The target is a GatB/YqeY domain-containing protein from Campylobacterota, and the sequence used may be a single domain of it.

Target sequence: MTITELKKMMIKAKKEDKTKANALMMLVDTAQKLAKEKNEEVTEKHIIEAAKKLAKMAKESIEAGMEEAKKELAIYEEFLPKMLNEEETKKVIEEIINEIGGKNIGEIMKRLKQRGDVDLGLANKIIKSI

The site is a helical surface between target Thr4 and Gln32, where several lysines lie alongside Ile11, Asn22, Met25, Met26 and Asp29. The binder is an antibody Fv, numbered sequentially along each chain.

Starting design: VH: QVQLQESGPGLVKPSETLSLTCTVSGFSVSKYNWHWVRQAPGKGLEWLGVIAPAGATLYNTPFTSRLTISVDTSKNQFSLKLSSVTAADTAVYYCARDTGTYLDHWGQGTLVTVSS VL: EIVLTQSPDFQSVTPKEKVTITCRASQSVDEYLHWYQQKPDQSPKLLIKHASTLLSGIPSRFSGSGSGTDFTLTINSLEAEDAATYYCQQSEDDPLTFGQGTKLEIK

Modelled complex:
């Protein structure tokens, strides 16, 4: 996903869905600010980072009772890496254990973090149970 | 009835910051996206940028380093600051309401002259 | 950025004549092309949205057509009050851009 493609999605949303358009505008703005802070051109990594930040804020708002944030969360989650479920996470952990020849939690967690699609809290729970 | 009114100094010295406010009547500034557009004397319309109610902004590329658009919901206003101005920034400045993909309400415009 | 080129830049016209103004986009803007009228010393006024949809209160002598890259504003029987500058504006892509304007004068 390029910043140009994201901006096109935002403008298309302005024509049909104001809430989606404003959420995407926030995503573009946040990604641009993250890139500027690092003196970088905007890339997919900045868009993903922005989506993670905004999704976290939306989750906090939902926990505080702000029902309208559920729609925003769903929009931001579309830009996140697809997270592995419990079965998929367990399978990946078992594959890593086989690759490194043991259950070194530090090395397992390092490799899971490098993937970017694993919930590390869930992974830690799974590692402790096997 | 929606009304938009630009206000601010009509004369700004080169290298200083141009600062304008748009006061919105008849609707909440928090329910729409708001634009600034300018027009140099005898010239066409130039889009500067937009602000959403949550404060997200998008700026036209030449202005990214100099332009700040902000919103003040308590005063039902949004504003423009353009830093490091030159004579090329002399123009009539308009605020406008966005209702989707087009600008359906415009302020009357205010002339800002950049001169020593 | 999408460039909008209007033709003509200027036209002197006789009342009751049909006037046609064109707007050409440098790439497709689908239907996301809008027309504004600006009378001397006034702010722009939206006439037509989405290429062909006339705003409430705009006289029926105004019409718009086109899609993609080629668009037309038509005034079927020009009236003296229609002396103004007309701008097209696209909203398909950022930044929002305007044509350079077409000035109509009445003979």
């Amino acid at each position: 996903m390029t910043i140009t493609e994201l901006k096109k999605m935002m403008i298309k949303a302005k024509k049909e869905d104001k809430t989606k358009a404003n959420a995407l505008m926030m995503l573009v703005d946040t990604a641009q600010k993250l890139a500027k802070e690092k003196n970088e051109e905007v890339t997919e990594k900045h868009i993903i980072e922005a989506a993670k930040k905004l999704a976290k804020m939306a989750k906090e708002s939902i926990e505080a009772g702000m029902e309208e944030a559920k729609k925003e969360l769903a929009i931001y989650e579309e830009f996140l890496p697809k997270m592995l479920n419990e079965e998929e996470t367990k399978k990946v952990i078992e594959e890593i254990i086989n690759e490194i020849g043991g259950k070194n939690i530090g090395e397992i967690m390092k490799r899971l973090k490098q993937r970017g699609d694993v919930d590390l809290g869930l992974a830690n729970k799974i590692i402790k149970s096997i | 009835q929606v009304q938009l009114q630009e206000s601010g100094p009509g004369l700004v010295k080169p290298s200083e910051t141009l600062s304008l406010t748009c006061t919105v009547s008849g609707f909440s500034v928090s329910k729409y996206n708001w634009h600034w557009v300018r027009q140099a004397p005898g010239k066409g319309l130039e889009w500067l940028g937009v602000i959403a109610p949550a404060g997200a902004t998008l700026y036209n590329t030449p202005f990214t380093s100099r332009l700040t658009i902000s919103v003040d919901t308590s005063k039902n206003q949004f504003s423009l600051k353009l830093s490091s101005v030159t004579a090329a920034d002399t123009a009539v400045y308009y605020c406008a309401r966005d209702t989707g993909t087009y600008l359906d309400h415009w302020g009357q415009g205010t002339l800002v002259t950049v001169s020593s | 950025e999408i460039v909008l080129t209007q033709s003509p830049d200027f036209q002197s016209v006789t009342p009751k004549e049909k006037v046609t103004i064109t707007c050409r986009a440098s790439q497709s803007v689908d239907e996301y092309l809008h027309w504004y009228q600006q009378k001397p010393d006034q702010s722009p006024k939206l006439l037509i949205k989405h290429a062909s949809t006339l705003l409430s209160g705009i006289p029926s002598r105004f019409s718009g057509s086109g899609s993609g890259t080629d668009f037309t504003l038509t005034i079927n029987s020009l009236e003296a009050e229609d002396a103004a500058t007309y701008y097209c504006q696209q909203s398909e892509d950022d930044p929002l851009t305007f044509g350079q304007g077409t000035k109509l004068e009445i003979k």

All structures and outcomes here are computed, not measured, with each effect judged by comparing predicted interfaces. Each candidate is built on and compared with the baseline, the best design so far.

## Candidate 1

Heavy-chain p.Ala52Gln with light-chain p.Asp94Ser comes out behind in the prediction. In the baseline, the CDR-H2 alanine rests against target Met25 and the CDR-L3 aspartate against target Ile11. The candidate cannot be placed reliably, so its contacts are unknown.

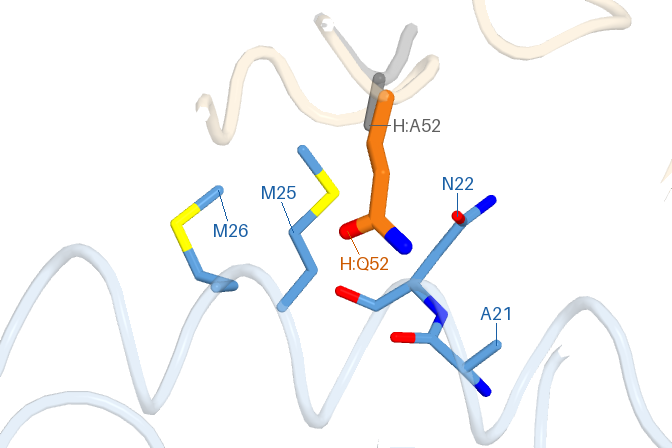
Heavy-chain p.Ala52Gln is overlaid on the baseline pose, with the old side chain gray, the new one orange, and target Ala21, Asn22, Met25 and Met26 blue. In every panel, a dashed line is a polar contact in that particular model; the text follows the consensus of the predictions, so the two can differ.

## Candidate 2

Pairing heavy-chain p.Ala52Asp and p.Thr101Val makes binding less likely, by the model. The original residues meet target Met25 and Lys15, respectively. A charge may sit poorly against methionine, but no dependable pose is available to support that inference.

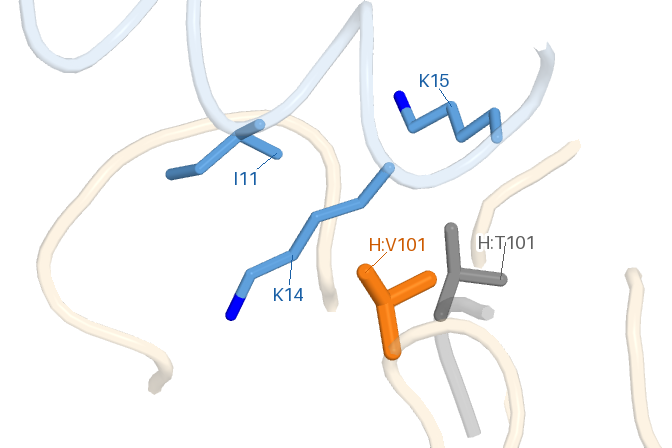
Heavy-chain p.Thr101Val is shown with target Ile11, Lys14 and Lys15.

## Candidate 3

With heavy-chain p.Lys31Arg and light-chain p.Asp93Glu, the design falls behind in the prediction. The original lysine only grazes target Lys18, and the aspartate grazes target Lys8 and Ile11. Both mutations preserve charge, yet the pose becomes uncertain, and the contacts do not explain why.

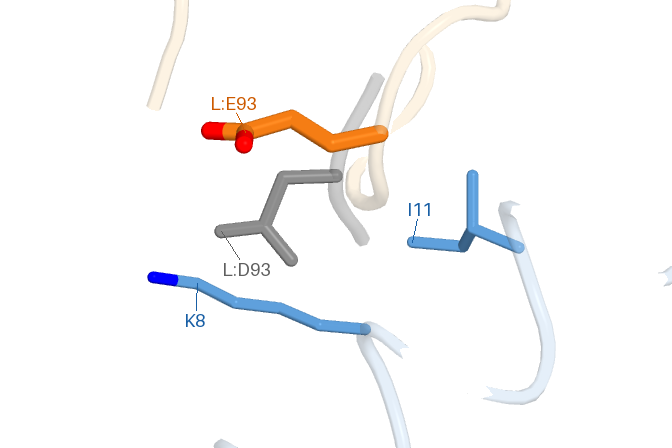
Light-chain p.Asp93Glu appears beside target Lys8 and Ile11.

## Candidate 4

Heavy-chain p.Asn33Tyr with light-chain p.Tyr32Ile comes out ahead in the prediction, and both enter the baseline. The new CDR-H1 tyrosine keeps the asparagine's hydrogen bond to target Asn22 and adds packing against Lys14 and Met25. The CDR-L1 isoleucine meets target Lys15, as its predecessor does.

Target Lys14 also gains a salt bridge to heavy-chain Asp98 and a backbone hydrogen bond with heavy-chain Gly100. Light-chain Asp94 moves from target Ile11 to Lys7, and heavy-chain Leu58 loses its packing against target Met10. The ring plausibly fills space that asparagine leaves open, though neither mutation is tested alone.

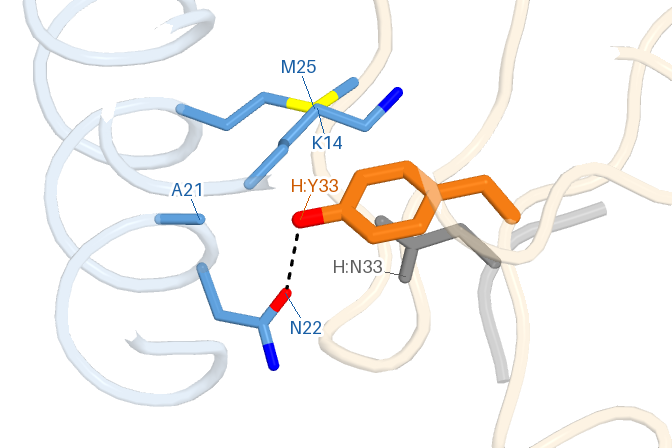
Heavy-chain p.Asn33Tyr is shown among target Lys14, Ala21, Asn22 and Met25.

## Candidate 5

Heavy-chain p.Pro53His and p.Thr57Tyr leave the design far less likely to bind, by the model. In the baseline, the proline lies against target Asn22, while the threonine skims target Met25, Asp29 and Gln32. No reliable pose emerges. Losing proline's rigidity while adding bulk may disturb CDR-H2.

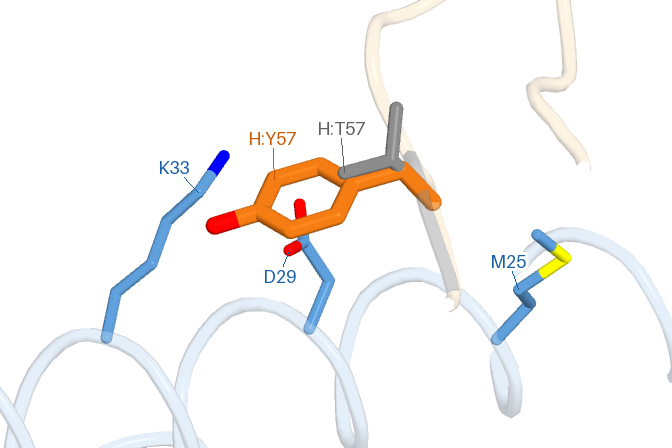
Heavy-chain p.Thr57Tyr is overlaid on the baseline pose near target Met25, Asp29 and Lys33.

## Candidate 6

Heavy-chain p.Tyr33Phe and light-chain p.Glu31Asp make binding more likely, by the model, and both are carried forward. Without its hydroxyl, the ring loses the hydrogen bond to target Asn22 but keeps Lys14 and Met25 and adds Ala21. The backbone of heavy-chain Ala54 now bonds to target Asn22, which may make the hydroxyl dispensable.

Light-chain Asp31 brushes target Lys15, whereas the glutamate has no steady contact. Light-chain Glu92 loses its salt bridge to that lysine. The two mutations' contributions cannot be separated.

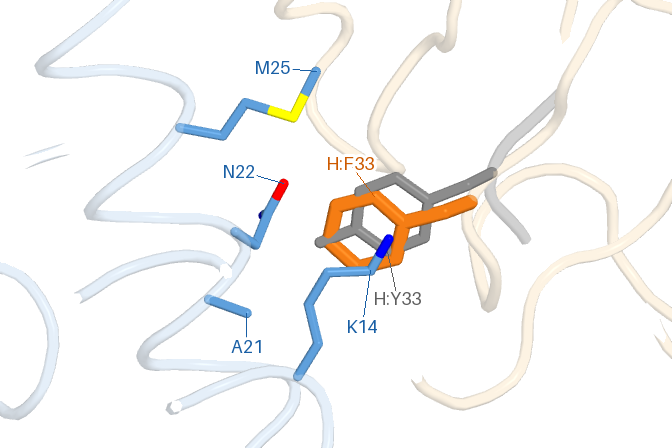
Heavy-chain p.Tyr33Phe appears with target Lys14, Ala21, Asn22 and Met25.

## Candidate 7

On its own, heavy-chain p.Thr101Val trails the baseline in the prediction. This CDR-H3 threonine lightly touches target Ile11 and Lys15, and valine adds only a faint contact with Lys14. The side chains are similar in size, so the hydroxyl may matter near these charged residues.

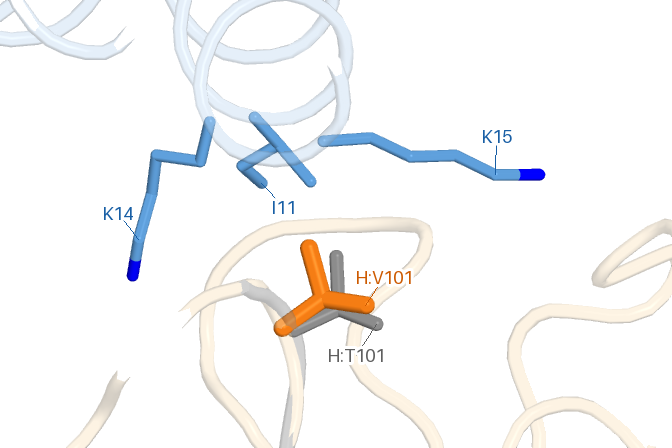
Target Ile11, Lys14 and Lys15 are drawn around heavy-chain p.Thr101Val.

## Candidate 8

Heavy-chain p.Ile51Trp lowers the modelled likelihood of binding. Isoleucine has marginal contact with target Met25, while tryptophan has no steady target contact. The backbone hydrogen bond to target Asn22 passes from heavy-chain Ala54 to Pro53, suggesting that the bulky ring rearranges CDR-H2. New contacts from light-chain Asp31 and His50 to target Lys15 apparently do not compensate.

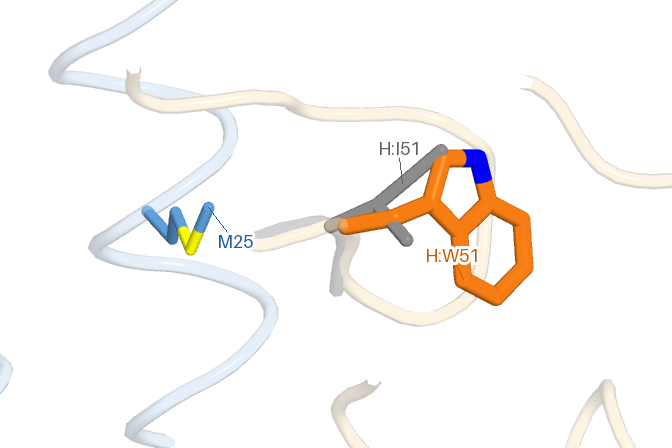
Heavy-chain p.Ile51Trp is shown with target Met25.

## Candidate 9

Heavy-chain p.Ala56Gly comes out about level in the prediction, and the baseline keeps alanine. Removing the methyl group loosens packing against target Met25, Met26 and Asp29. Heavy-chain Thr57 gains hydrogen bonding to target Asp29, which may offset that loss.

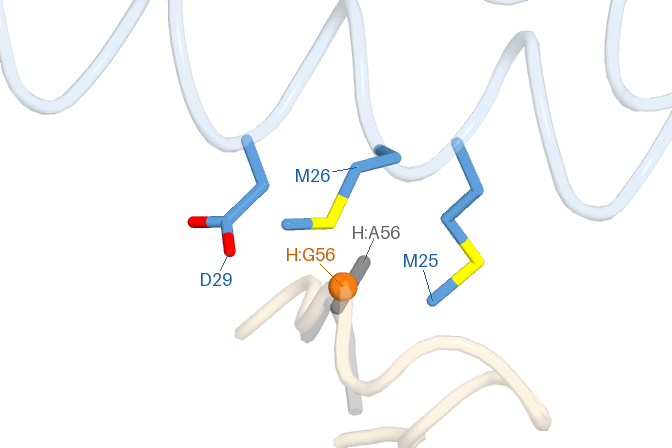
Heavy-chain p.Ala56Gly appears beside target Met25, Met26 and Asp29.

## Candidate 10

Together, heavy-chain p.Val50Leu and p.Ile51Leu put the design behind in the prediction. Position 50 still grazes target Met25, but position 51 no longer does. Heavy-chain Phe33 also loses its packing on that methionine, although heavy-chain Ala54 gains target Met26. The altered branching may unsettle the fit around the ring.

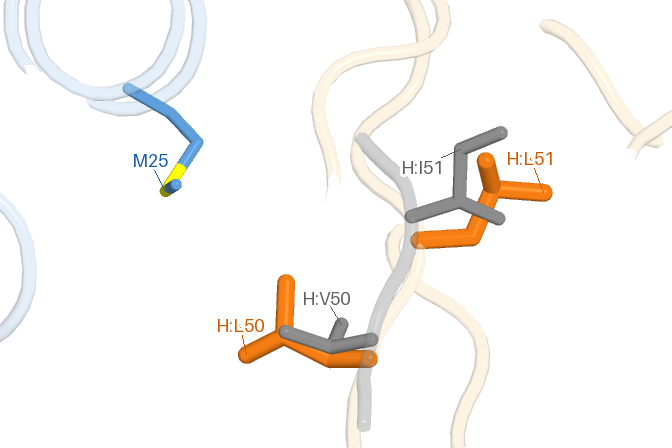
Heavy-chain p.Val50Leu and p.Ile51Leu are drawn with target Met25.

## Candidate 11

Heavy-chain p.Ala52Tyr with light-chain p.Asp31Ser is far less likely to bind, by the model. Tyrosine retains alanine's contact with target Met25 and reaches Met10, while serine gives up the light touch on target Lys15. Heavy-chain Phe33 loses its packing on target Met25, and heavy-chain Ala54 its bond to target Asn22. The large ring may be displacing its neighbours.

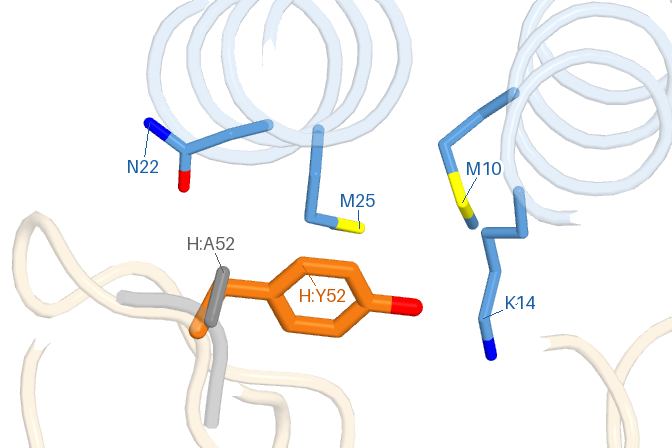
Heavy-chain p.Ala52Tyr is shown among target Met10, Lys14, Asn22 and Met25.

## Candidate 12

Light-chain p.Glu92Leu moves the design ahead in the prediction and joins the baseline. Glutamate only skims target Lys8 and Ile11, whereas leucine packs against Lys8 and Lys12. Lysine has a long hydrocarbon stem, which probably suits this nonpolar neighbour.

Light-chain Asp30 and Asp31 also gain salt bridges to target Lys12 and Lys15, respectively, and light-chain His50 settles against target Lys15. Part of the benefit may therefore be indirect.

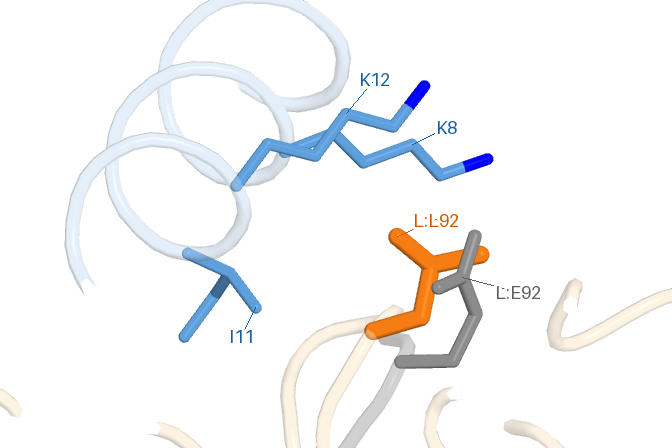
Light-chain p.Glu92Leu appears with target Lys8, Ile11 and Lys12.

## Candidate 13

Combining heavy-chain p.Ala56Gly with light-chain p.Asp94Thr leaves the design far behind in the prediction. Glycine again loosens contact with target Met25, Met26 and Asp29. Threonine loses the aspartate's packing and salt bridge with target Lys7, and the bridge from light-chain Asp93 to target Lys8 also disappears. Since glycine alone is about neutral on the previous baseline, the lost charge is the likelier cause.

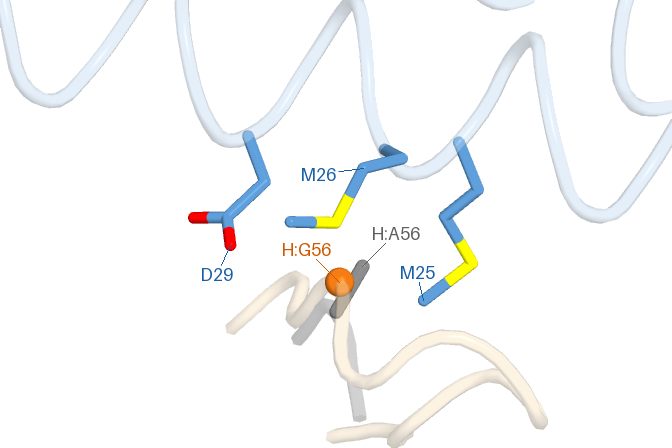
Target Met25, Met26 and Asp29 are drawn around heavy-chain p.Ala56Gly.

## Candidate 14

Heavy-chain p.Thr101Ile plus light-chain p.His50Tyr makes binding much less likely, by the model. Isoleucine turns glancing contacts with target Ile11 and Lys14 into packing, and tyrosine, like histidine, lies against target Lys15. Light-chain Asp30 loses its salt bridge to target Lys12. That loss may contribute, as may removing the threonine hydroxyl, which would agree with the valine result.

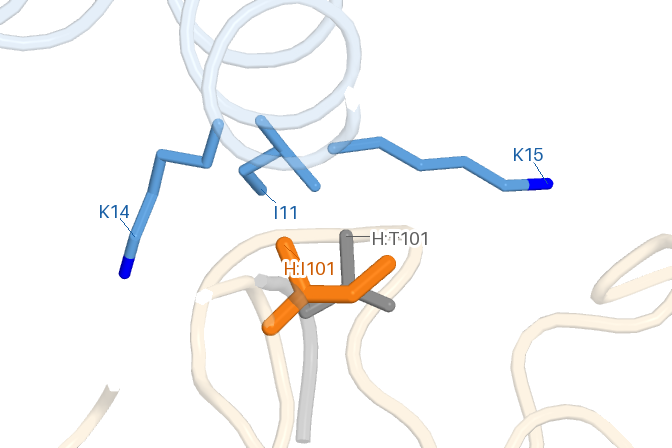
Heavy-chain p.Thr101Ile is shown beside target Ile11, Lys14 and Lys15.

## Candidate 15

With heavy-chain p.Thr99Met and light-chain p.Asp94Arg, the design drops far behind in the prediction. The baseline threonine brushes target Lys18, and the aspartate pairs with target Lys7. Arginine would be expected to repel that lysine, but the new pose is too uncertain to confirm this.

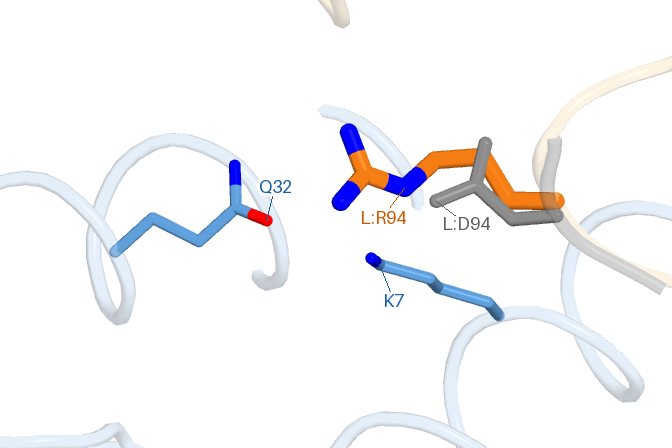
Light-chain p.Asp94Arg is overlaid on the baseline pose with target Lys7 and Gln32.

## Candidate 16

Heavy-chain p.Leu58Lys and light-chain p.Ile32Leu sharply reduce the modelled likelihood of binding. Heavy-chain position 58 trades faint contacts with target Lys7, Met10, Met25 and Gln32 for packing against Asp29. Light-chain position 32 still grazes target Ile11 but loses Lys15.

The pose shifts, undoing the contacts of heavy-chain Pro53 and Ala54 with target Asn22 and of heavy-chain Ala56 with target Met25. Attraction between the new lysine and target Asp29 may help pull CDR-H2 out of place.

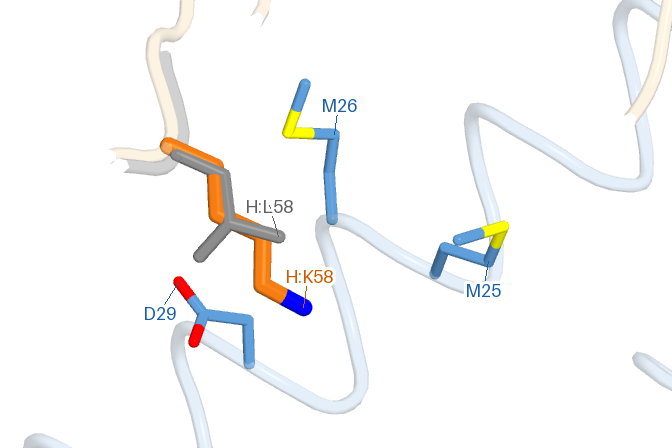
Heavy-chain p.Leu58Lys appears with target Met25, Met26 and Asp29, with the old binder overlaid on the new pose.

## Final design and what the predictions favor

Candidate 12 is the best overall and comes out far ahead of the start in the prediction. It carries heavy-chain p.Asn33Phe and light-chain p.Glu31Asp, p.Tyr32Ile and p.Glu92Leu, and its interface is modelled with confidence.

Final design: VH: QVQLQESGPGLVKPSETLSLTCTVSGFSVSKYFWHWVRQAPGKGLEWLGVIAPAGATLYNTPFTSRLTISVDTSKNQFSLKLSSVTAADTAVYYCARDTGTYLDHWGQGTLVTVSS VL: EIVLTQSPDFQSVTPKEKVTITCRASQSVDDILHWYQQKPDQSPKLLIKHASTLLSGIPSRFSGSGSGTDFTLTINSLEAEDAATYYCQQSLDDPLTFGQGTKLEIK

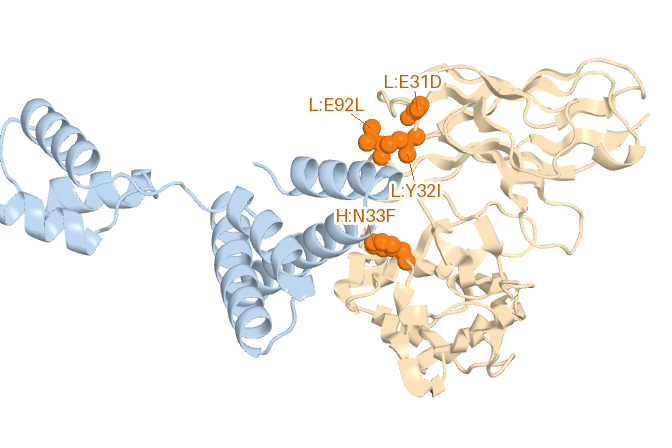
The final complex shows the target in pale blue and the binder in pale orange, with side chains that differ from the start as orange spheres.

Around target Asn22 and Met25, the predictions favor an aromatic ring at heavy-chain position 33 beside a compact CDR-H2. Heavy-chain Ala52, Pro53 and Ala56 supply close packing, and the heavy-chain Ala54 backbone supplies a hydrogen bond.

Along the target's lysines, they favor acidic partners. Heavy-chain Asp98 pairs with target Lys14, while light-chain Asp30, Asp31, Asp93 and Asp94 pair with target Lys12, Lys15, Lys8 and Lys7, respectively. Nonpolar packing has a place too, as leucine is preferred to glutamate at light-chain position 92.

The predictions disfavor enlarging heavy-chain Ile51 or Ala52, making heavy-chain Thr101 nonpolar, putting lysine at heavy-chain position 58, and removing the charge of light-chain Asp94. Of these cautions, only those for heavy-chain positions 51 and 101 are backed by mutations tested alone.